Student: A phenylalanine sits among leucines and alanines in a mostly helical site on our target, the GlmZ(sRNA)-inactivating NTPase from Amycolatopsis. How does the nanobody meet it?

Target: MIQPAVNELTKVIVESFGYLHGEPPQAHLVVDLRNCLHNPAADPAMREMTGLYPQVHQHVLDTPGTFDVLAGVLETTRVLHRLHDLRSRKVTVAFGCAGGRHRSVVLANELTAALNREGIATTVTHRDISRPVVRTNR

Starting nanobody: QVQLQESGGGLVQPGGSLRLSCAASGFTDDIRLMRWYRQAPGEEREFVAFISLLFGGTNYADSVKGRFTISRDNGKNTLYLQMNSLKPEDTAVYFCVARTSSGRESWGQGTQVTVSS

Folding the sequences together gives this model.
């Protein structure tokens, strides 16, 4: 019976990851957040939380640059989707931050919400959200 | 400037449901986030839920997860809060709040929700 029906529903696959926890995923678009968005882990209260918590979610959305990065990625993803859909291919988008717990999780979730609201079937996974917080060697 | 008007509050029995609305008017193009807060008599305001208006991401206080749903109409200036399985502890004045790109917040006047037999 039909394996393609499950795959045919999803048009975009979004993934969050941490650069400290392995190589970036293979994706059509990889967005490196390390040097453009402030790291919430500098605040001890947020360090052990994830981007699923309201406090971290709001903090990342309030971080200068977040809305601009998301707007650009959303538009690029729309274009890639339009082009790939002509050939029945999915689009993959990955967001990376250092730990893969905060910034990448929030932006991946926001992109997924935006695409689904537009009727572009999108799924999200958070590769490193359960990995330990990595400390500096110093 | 943004003006916010809440509606839909009222008296409901425990286990019941209400749907709150918040209509935004004025210079609404710059709104980035909308939130619901609540305040019971003699208590501090408590975060309930928020929605990112550009992208649609949502989040909730632990006390309301699974019972309350924040949403908005398509392309529009109306925010909703669907409240199910209401408890006496949900009794409060509920406020809609809009936050702009400049960080300015506008608050509505609030709508009373009372959960009582």
């Amino acid at each position: 019976m039909i394996q393609p029906a499950v795959n045919e529903l999803t048009k975009v696959i979004v993934e969050s990851f941490g650069y400290l926890h392995g190589e970036p995923p293979q994706a059509h678009l990889v967005v490196d957040l390390r040097n453009c968005l402030h790291n919430p882990a500098a605040d001890p209260a947020m360090r052990e939380m994830t981007g699923l918590y309201p406090q971290v979610h709001q903090h990342v959305l309030d971080t200068p640059g977040t809305f601009d990065v998301l707007a650009g990625v959303l538009e690029t993803t729309r274009v890639l989707h339009r082009l790939h859909d002509l050939r029945s291919r999915k689009v993959t988008v990955a967001f990376g931050c250092a730990g893969g717990r905060h910034r990448s999780v929030v932006l991946a979730n926001e992109l997924t919400a935006a695409l689904n609201r537009e009727g572009i079937a999108t799924t999200v996974t958070h590769r490193d959200i359960s990995r330990p917080v990595v400390r500096t060697n110093r | 400037q943004v003006q916010l008007q809440e509606s839909g509050g009222g008296l409901v029995q425990p286990g019941g449901s209400l749907r709150l609305s918040c209509a935004a008017s004025g210079f609404t193009d710059d709104i980035r986030l909308m939130r619901w807060y609540r305040q019971a008599p003699g208590e501090e305001r408590e975060f309930v839920a928020f929605i990112s208006l550009l992208f649609g991401g949502t989040n909730y206080a632990d006390s309301v997860k699974g019972r309350f749903t924040i949403s908005r109409d398509n392309g529009k200036n109306t925010l909703y809060l669907q409240m199910n399985s209401l408890k006496p502890e949900d009794t409060a004045v509920y406020f809609c709040v809009a936050r702009t790109s400049s960080g300015r917040e506008s608050w509505g006047q609030g709508t009373q929700v009372t959960v009582s037999s």

Tutor: Numbering sequentially along each chain, that is target F67, touched by binder R32, L54 and F55. The binder's CDR2 loop supplies most of the interface, including hydrogen bonds to target E110. Every structure and binding change here is computed, not measured.

Student: Should I expect L33N+T58R to leave binding intact, or change it?

Tutor: The prediction is a change, much for the worse. Binder L33 in CDR1 rests against target L61, while binder T58 in CDR2 only grazes target H57. Polar asparagine may suit that leucine poorly, but the variant has no reliable pose to show it.

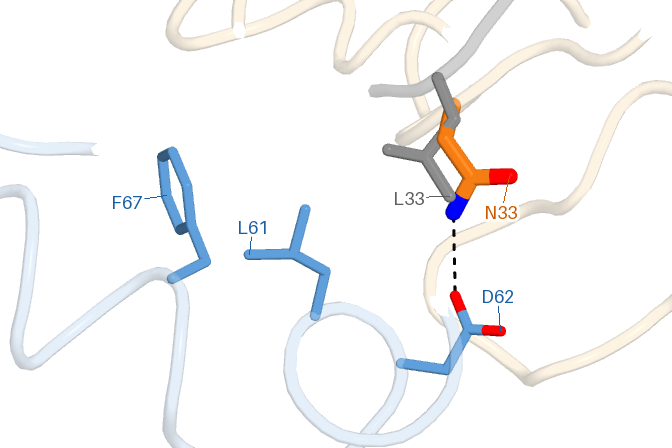
L33N near target L61, D62 and F67, with the old side chain gray, the new one orange and target residues blue. Here and below, any dashes link polar atoms that lie close in one sampled model; the text follows the consensus of the predictions, so the two can differ.

Student: Describe the change in predicted affinity from R32K+F50Y.

Tutor: Predicted affinity falls sharply. Binder R32 lies against target F67, and binder F50 against target H57, Q58 and L61. Lysine lacks arginine's flat end and tyrosine adds a hydroxyl. Either could spoil the fit, though the new contacts are uncertain.

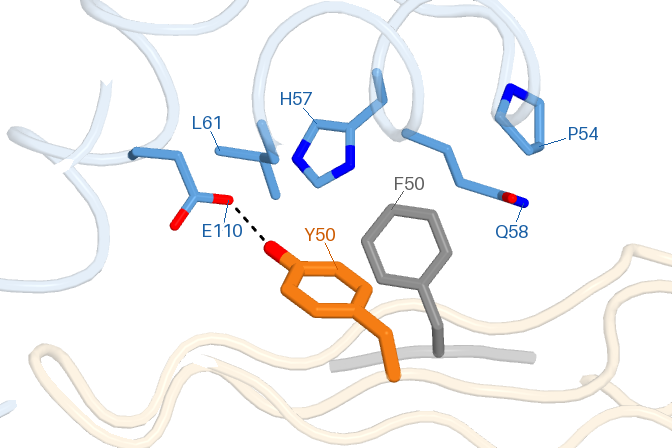
F50Y beside target P54, H57, Q58 and L61.

Student: Tell me whether L53T+G57F+N59T gains or loses affinity.

Tutor: It loses much of its predicted affinity and has no dependable placement. Binder L53 hardly reaches the target, but the G57 backbone hydrogen-bonds to target E110, and binder N59 to target H57 and the L52 backbone. A bulky ring and a shorter threonine could disrupt those bonds.

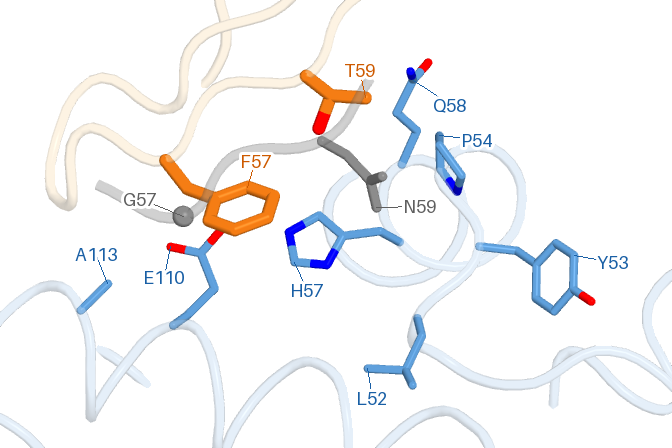
G57F+N59T near target L52, P54, H57 and E110.

Student: Is F55L+G57L expected to keep, gain or lose binding?

Tutor: It is expected to lose heavily. Binder F55 nestles among target F67, L70, A71, L74, E110 and A114. Leucine may fill this largely nonpolar pocket less well, or crowd target E110 where it replaces glycine. No trustworthy pose settles which.

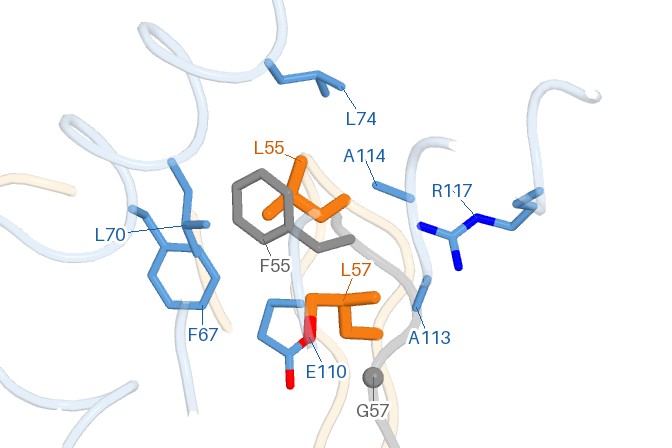
F55L+G57L with target F67, L70, L74, E110 and A114.

Student: Compared with the running best, does L54E+G56S improve binding?

Tutor: No, predicted binding declines steeply. Binder L54 touches target F67 and bonds through its backbone to target R117, while binder G56 skims target E110, A113 and R117. The new arrangement is unresolved, but a charge beside the ring or the loss of glycine's flexibility could be costly.

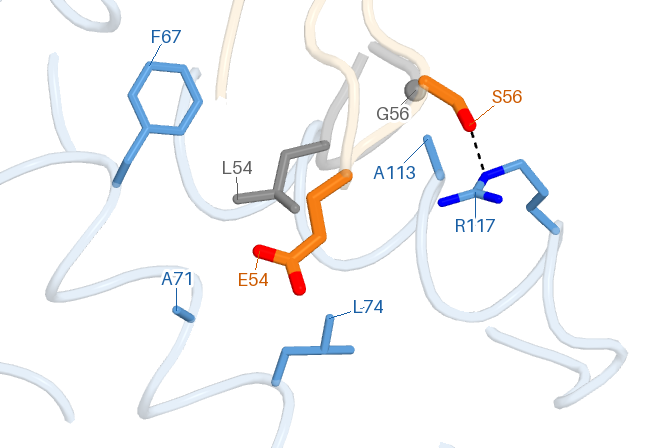
L54E+G56S near target F67, A113 and R117.

Student: Should I expect S52N+G56R to change binding?

Tutor: Yes, it is predicted to be far worse, so the start remains the running best. Binder S52 hydrogen-bonds to target E110, which asparagine could also do. I suspect the arginine, bulky and positive near target R117, though there is no firm pose to check.

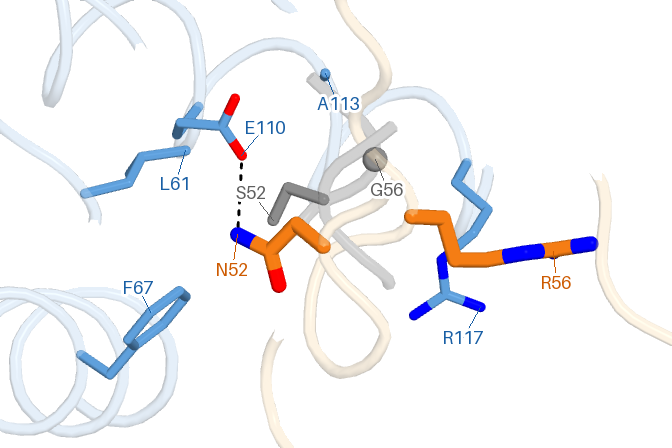
S52N+G56R near target E110, A113 and R117.

Student: What happens to predicted affinity with L54V+G103R?

Tutor: It rises, and this design becomes the running best. Binder V54 still touches target F67, though the backbone bond to target R117 goes. In CDR3, where G103 has no steady contact, R103 hydrogen-bonds to the backbone of target D62 and leans on target P64. That added reach may help, but neither swap is tested alone.

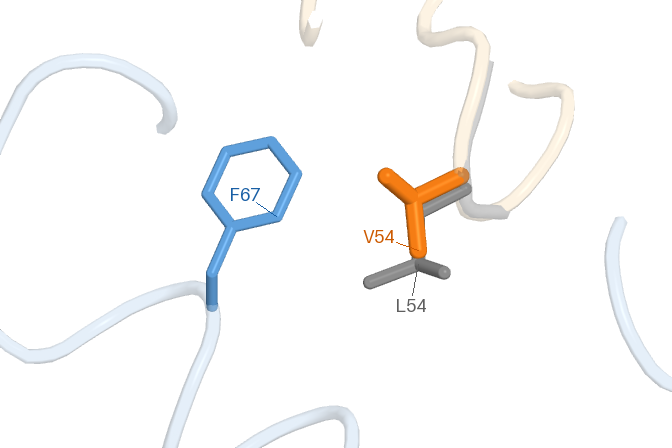
L54V against target F67.

Student: Does adding I31L+S52T+L53V gain or lose affinity?

Tutor: It gains predicted affinity, and all three swaps carry forward. Binder T52 keeps serine's hydrogen bond to target E110 and adds packing against target L61 and E110, plausibly through its extra methyl group. Binder position 31 still has no steady contact, and 53 still just brushes target R117. Meanwhile, binder L33 and V54 ease off target L61 and F67, respectively.

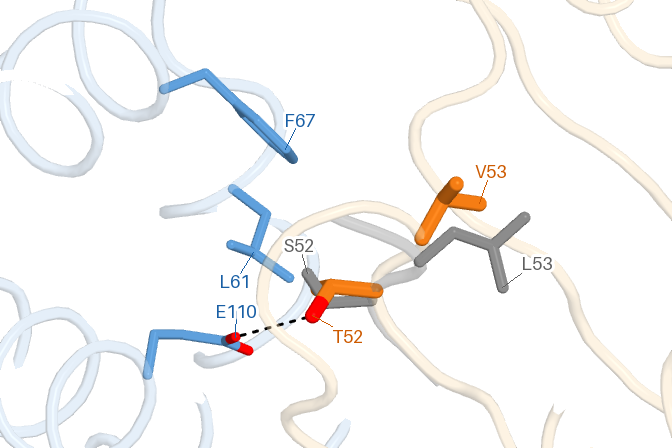
S52T+L53V with target L61, F67 and E110.

Student: Is R32N+F50H+F55S likely to keep, gain or lose binding?

Tutor: A large loss is predicted, with no convincing pose. Binder R32 and F55 both touch target F67, and binder F50 covers the helix bearing target L61. Smaller polar replacements probably leave these surfaces poorly covered.

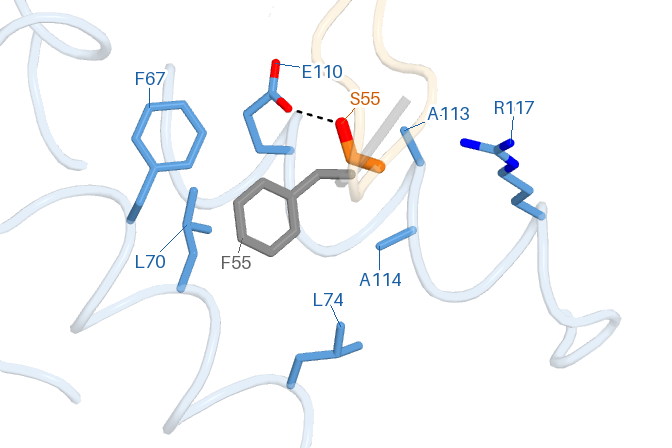
F55S among target F67, L70, L74 and A114.

Student: Does R35D+G56Y improve on the running best?

Tutor: No, modelled binding declines greatly. Binder R35 hydrogen-bonds to target Q58, whereas D35 sits against target P54, and binder Y56 now presses on target R117. The nanobody shifts: its F47 and F50 pick up target Y53, but F50 leaves target Q58 and L61, and F55 loses target A71. The new contacts apparently fail to compensate.

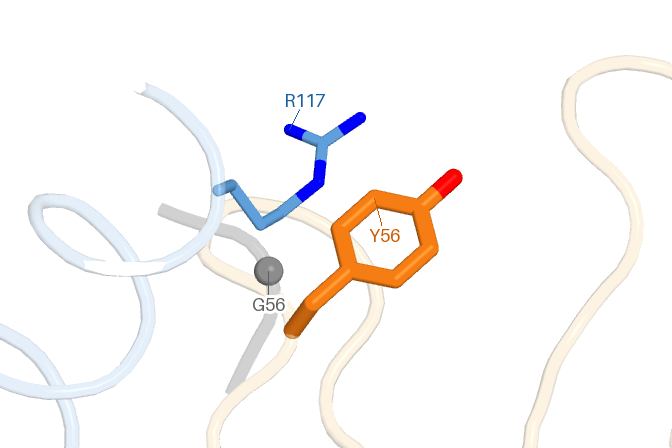
G56Y beside target R117.

Student: Would F55Y+N59H leave binding intact, or change it?

Tutor: Change it, far for the worse in the prediction. Tyrosine brings a hydroxyl to the greasy pocket around binder 55, and histidine may miss N59's bonds to target L52 and H57. Both are inferences, since the variant cannot be placed reliably.

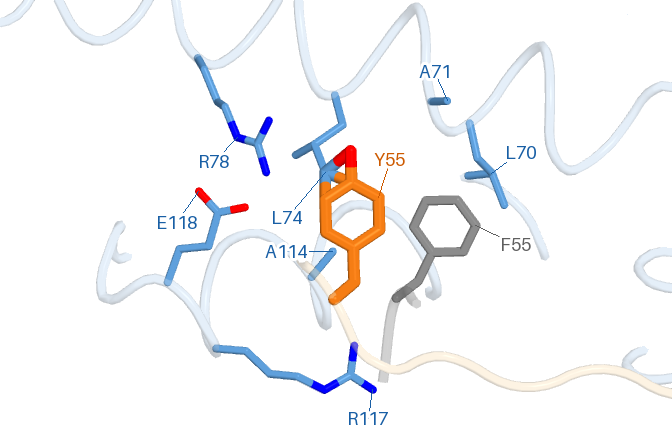
F55Y near target L70, A71, L74 and A114.

Student: Describe how predicted affinity responds to T52R+T58H.

Tutor: It falls a long way, leaving no clear pose. Binder T52 fits against target L61 and E110, where arginine may be too long despite its complementary charge. Binder T58 has little contact to lose, but histidine there could also interfere.

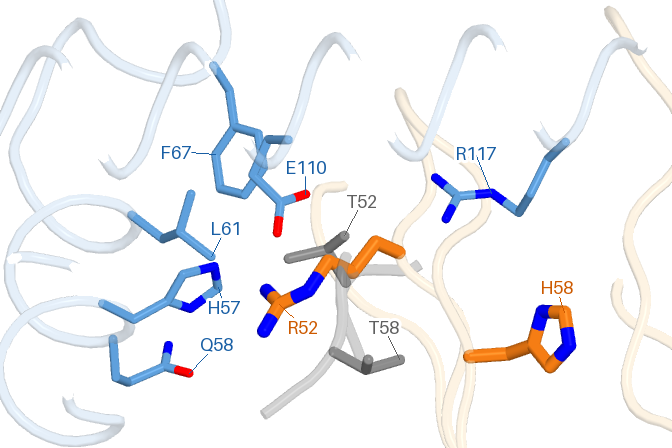
T52R+T58H near target H57, L61 and E110.

Student: Tell me whether L33V+T52N gains or loses affinity.

Tutor: It gains predicted affinity and becomes the running best. Binder N52 keeps threonine's packing and its bond to target E110, and also reaches target F67. Binder V33, like the leucine it replaces, is marginal. Binder V54 regains target F67, while F55 stops packing against target E110. Since asparagine fits here, G56R looks the likelier culprit in S52N+G56R, although the surrounding residues differ.

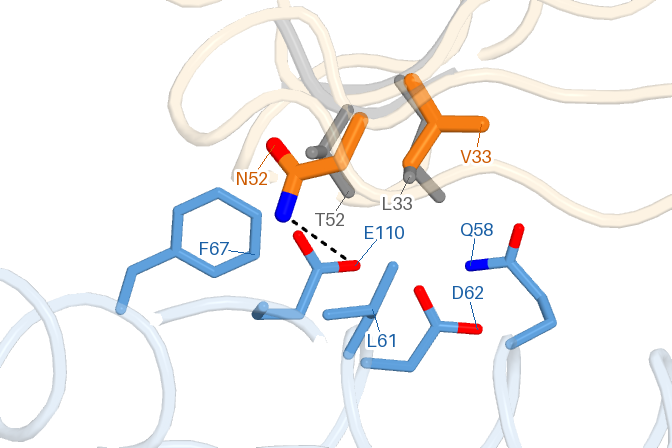
L33V+T52N with target Q58, L61, F67 and E110.

Student: Is N52H+N59R expected to keep, gain or lose binding?

Tutor: Expect a severe loss. Binder N52 bonds to target E110, and binder N59 to target L52 and H57. Larger side chains may not reproduce that geometry, though their actual positions are uncertain.

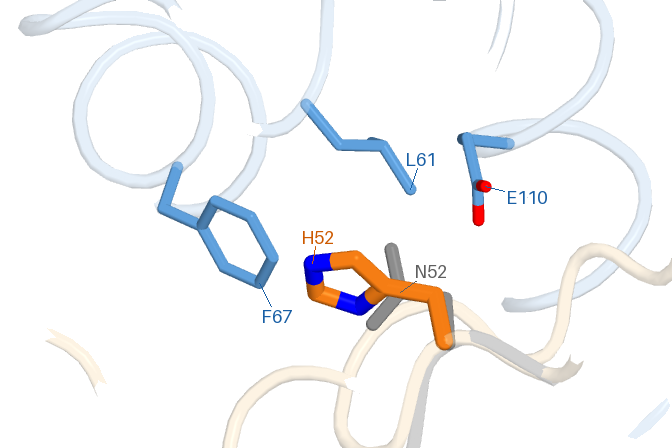
N52H, laid onto the earlier design's pose, near target L61, F67 and E110.

Student: Against the running best, does G57A+R99Y improve binding?

Tutor: No, predicted binding declines drastically, without a credible pose. Tyrosine cannot make binder R99's salt bridge to target D62, and even a methyl at binder 57 might disturb its backbone bond to target E110.

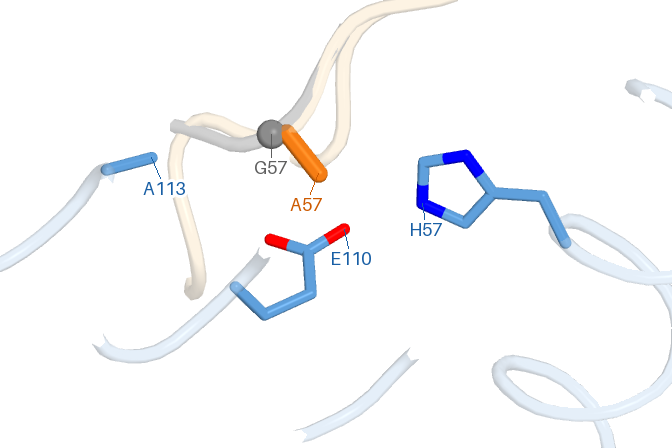
G57A, laid onto the earlier design's pose, near target H57, E110 and A113.

Student: Which design is best overall?

Tutor: The one carrying I31L+L33V+S52N+L53V+L54V+G103R. Its predicted binding is far better than the start's, and its interface is modelled with confidence.

Final nanobody: QVQLQESGGGLVQPGGSLRLSCAASGFTDDLRVMRWYRQAPGEEREFVAFINVVFGGTNYADSVKGRFTISRDNGKNTLYLQMNSLKPEDTAVYFCVARTSSRRESWGQGTQVTVSS

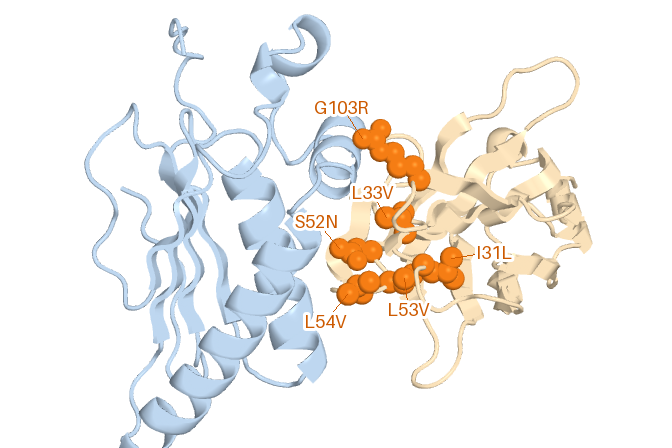
The final complex, with the target pale blue, the binder pale orange and side chains that differ from the start as orange spheres.

Student: What does this target want from a binder?

Tutor: The predictions favor phenylalanines at binder 55, in the pocket beside target F67, and at binder 50, along target P54 to L61. They favor a compact hydrogen-bonding residue at binder 52, preferably asparagine, facing target E110, with binder V54 against target F67 and binder N59 bonding to target L52 and H57. Binder arginines complete the interface: R32 at target F67, R35 at target Q58, and R99 and R103 at target D62.

They disfavor designs that replace binder G56 or G57, put bulky residues at 52 or 59, make the phenylalanines more polar, or remove the salt bridge. Because the swaps always come in groups, each single-position preference remains an inference.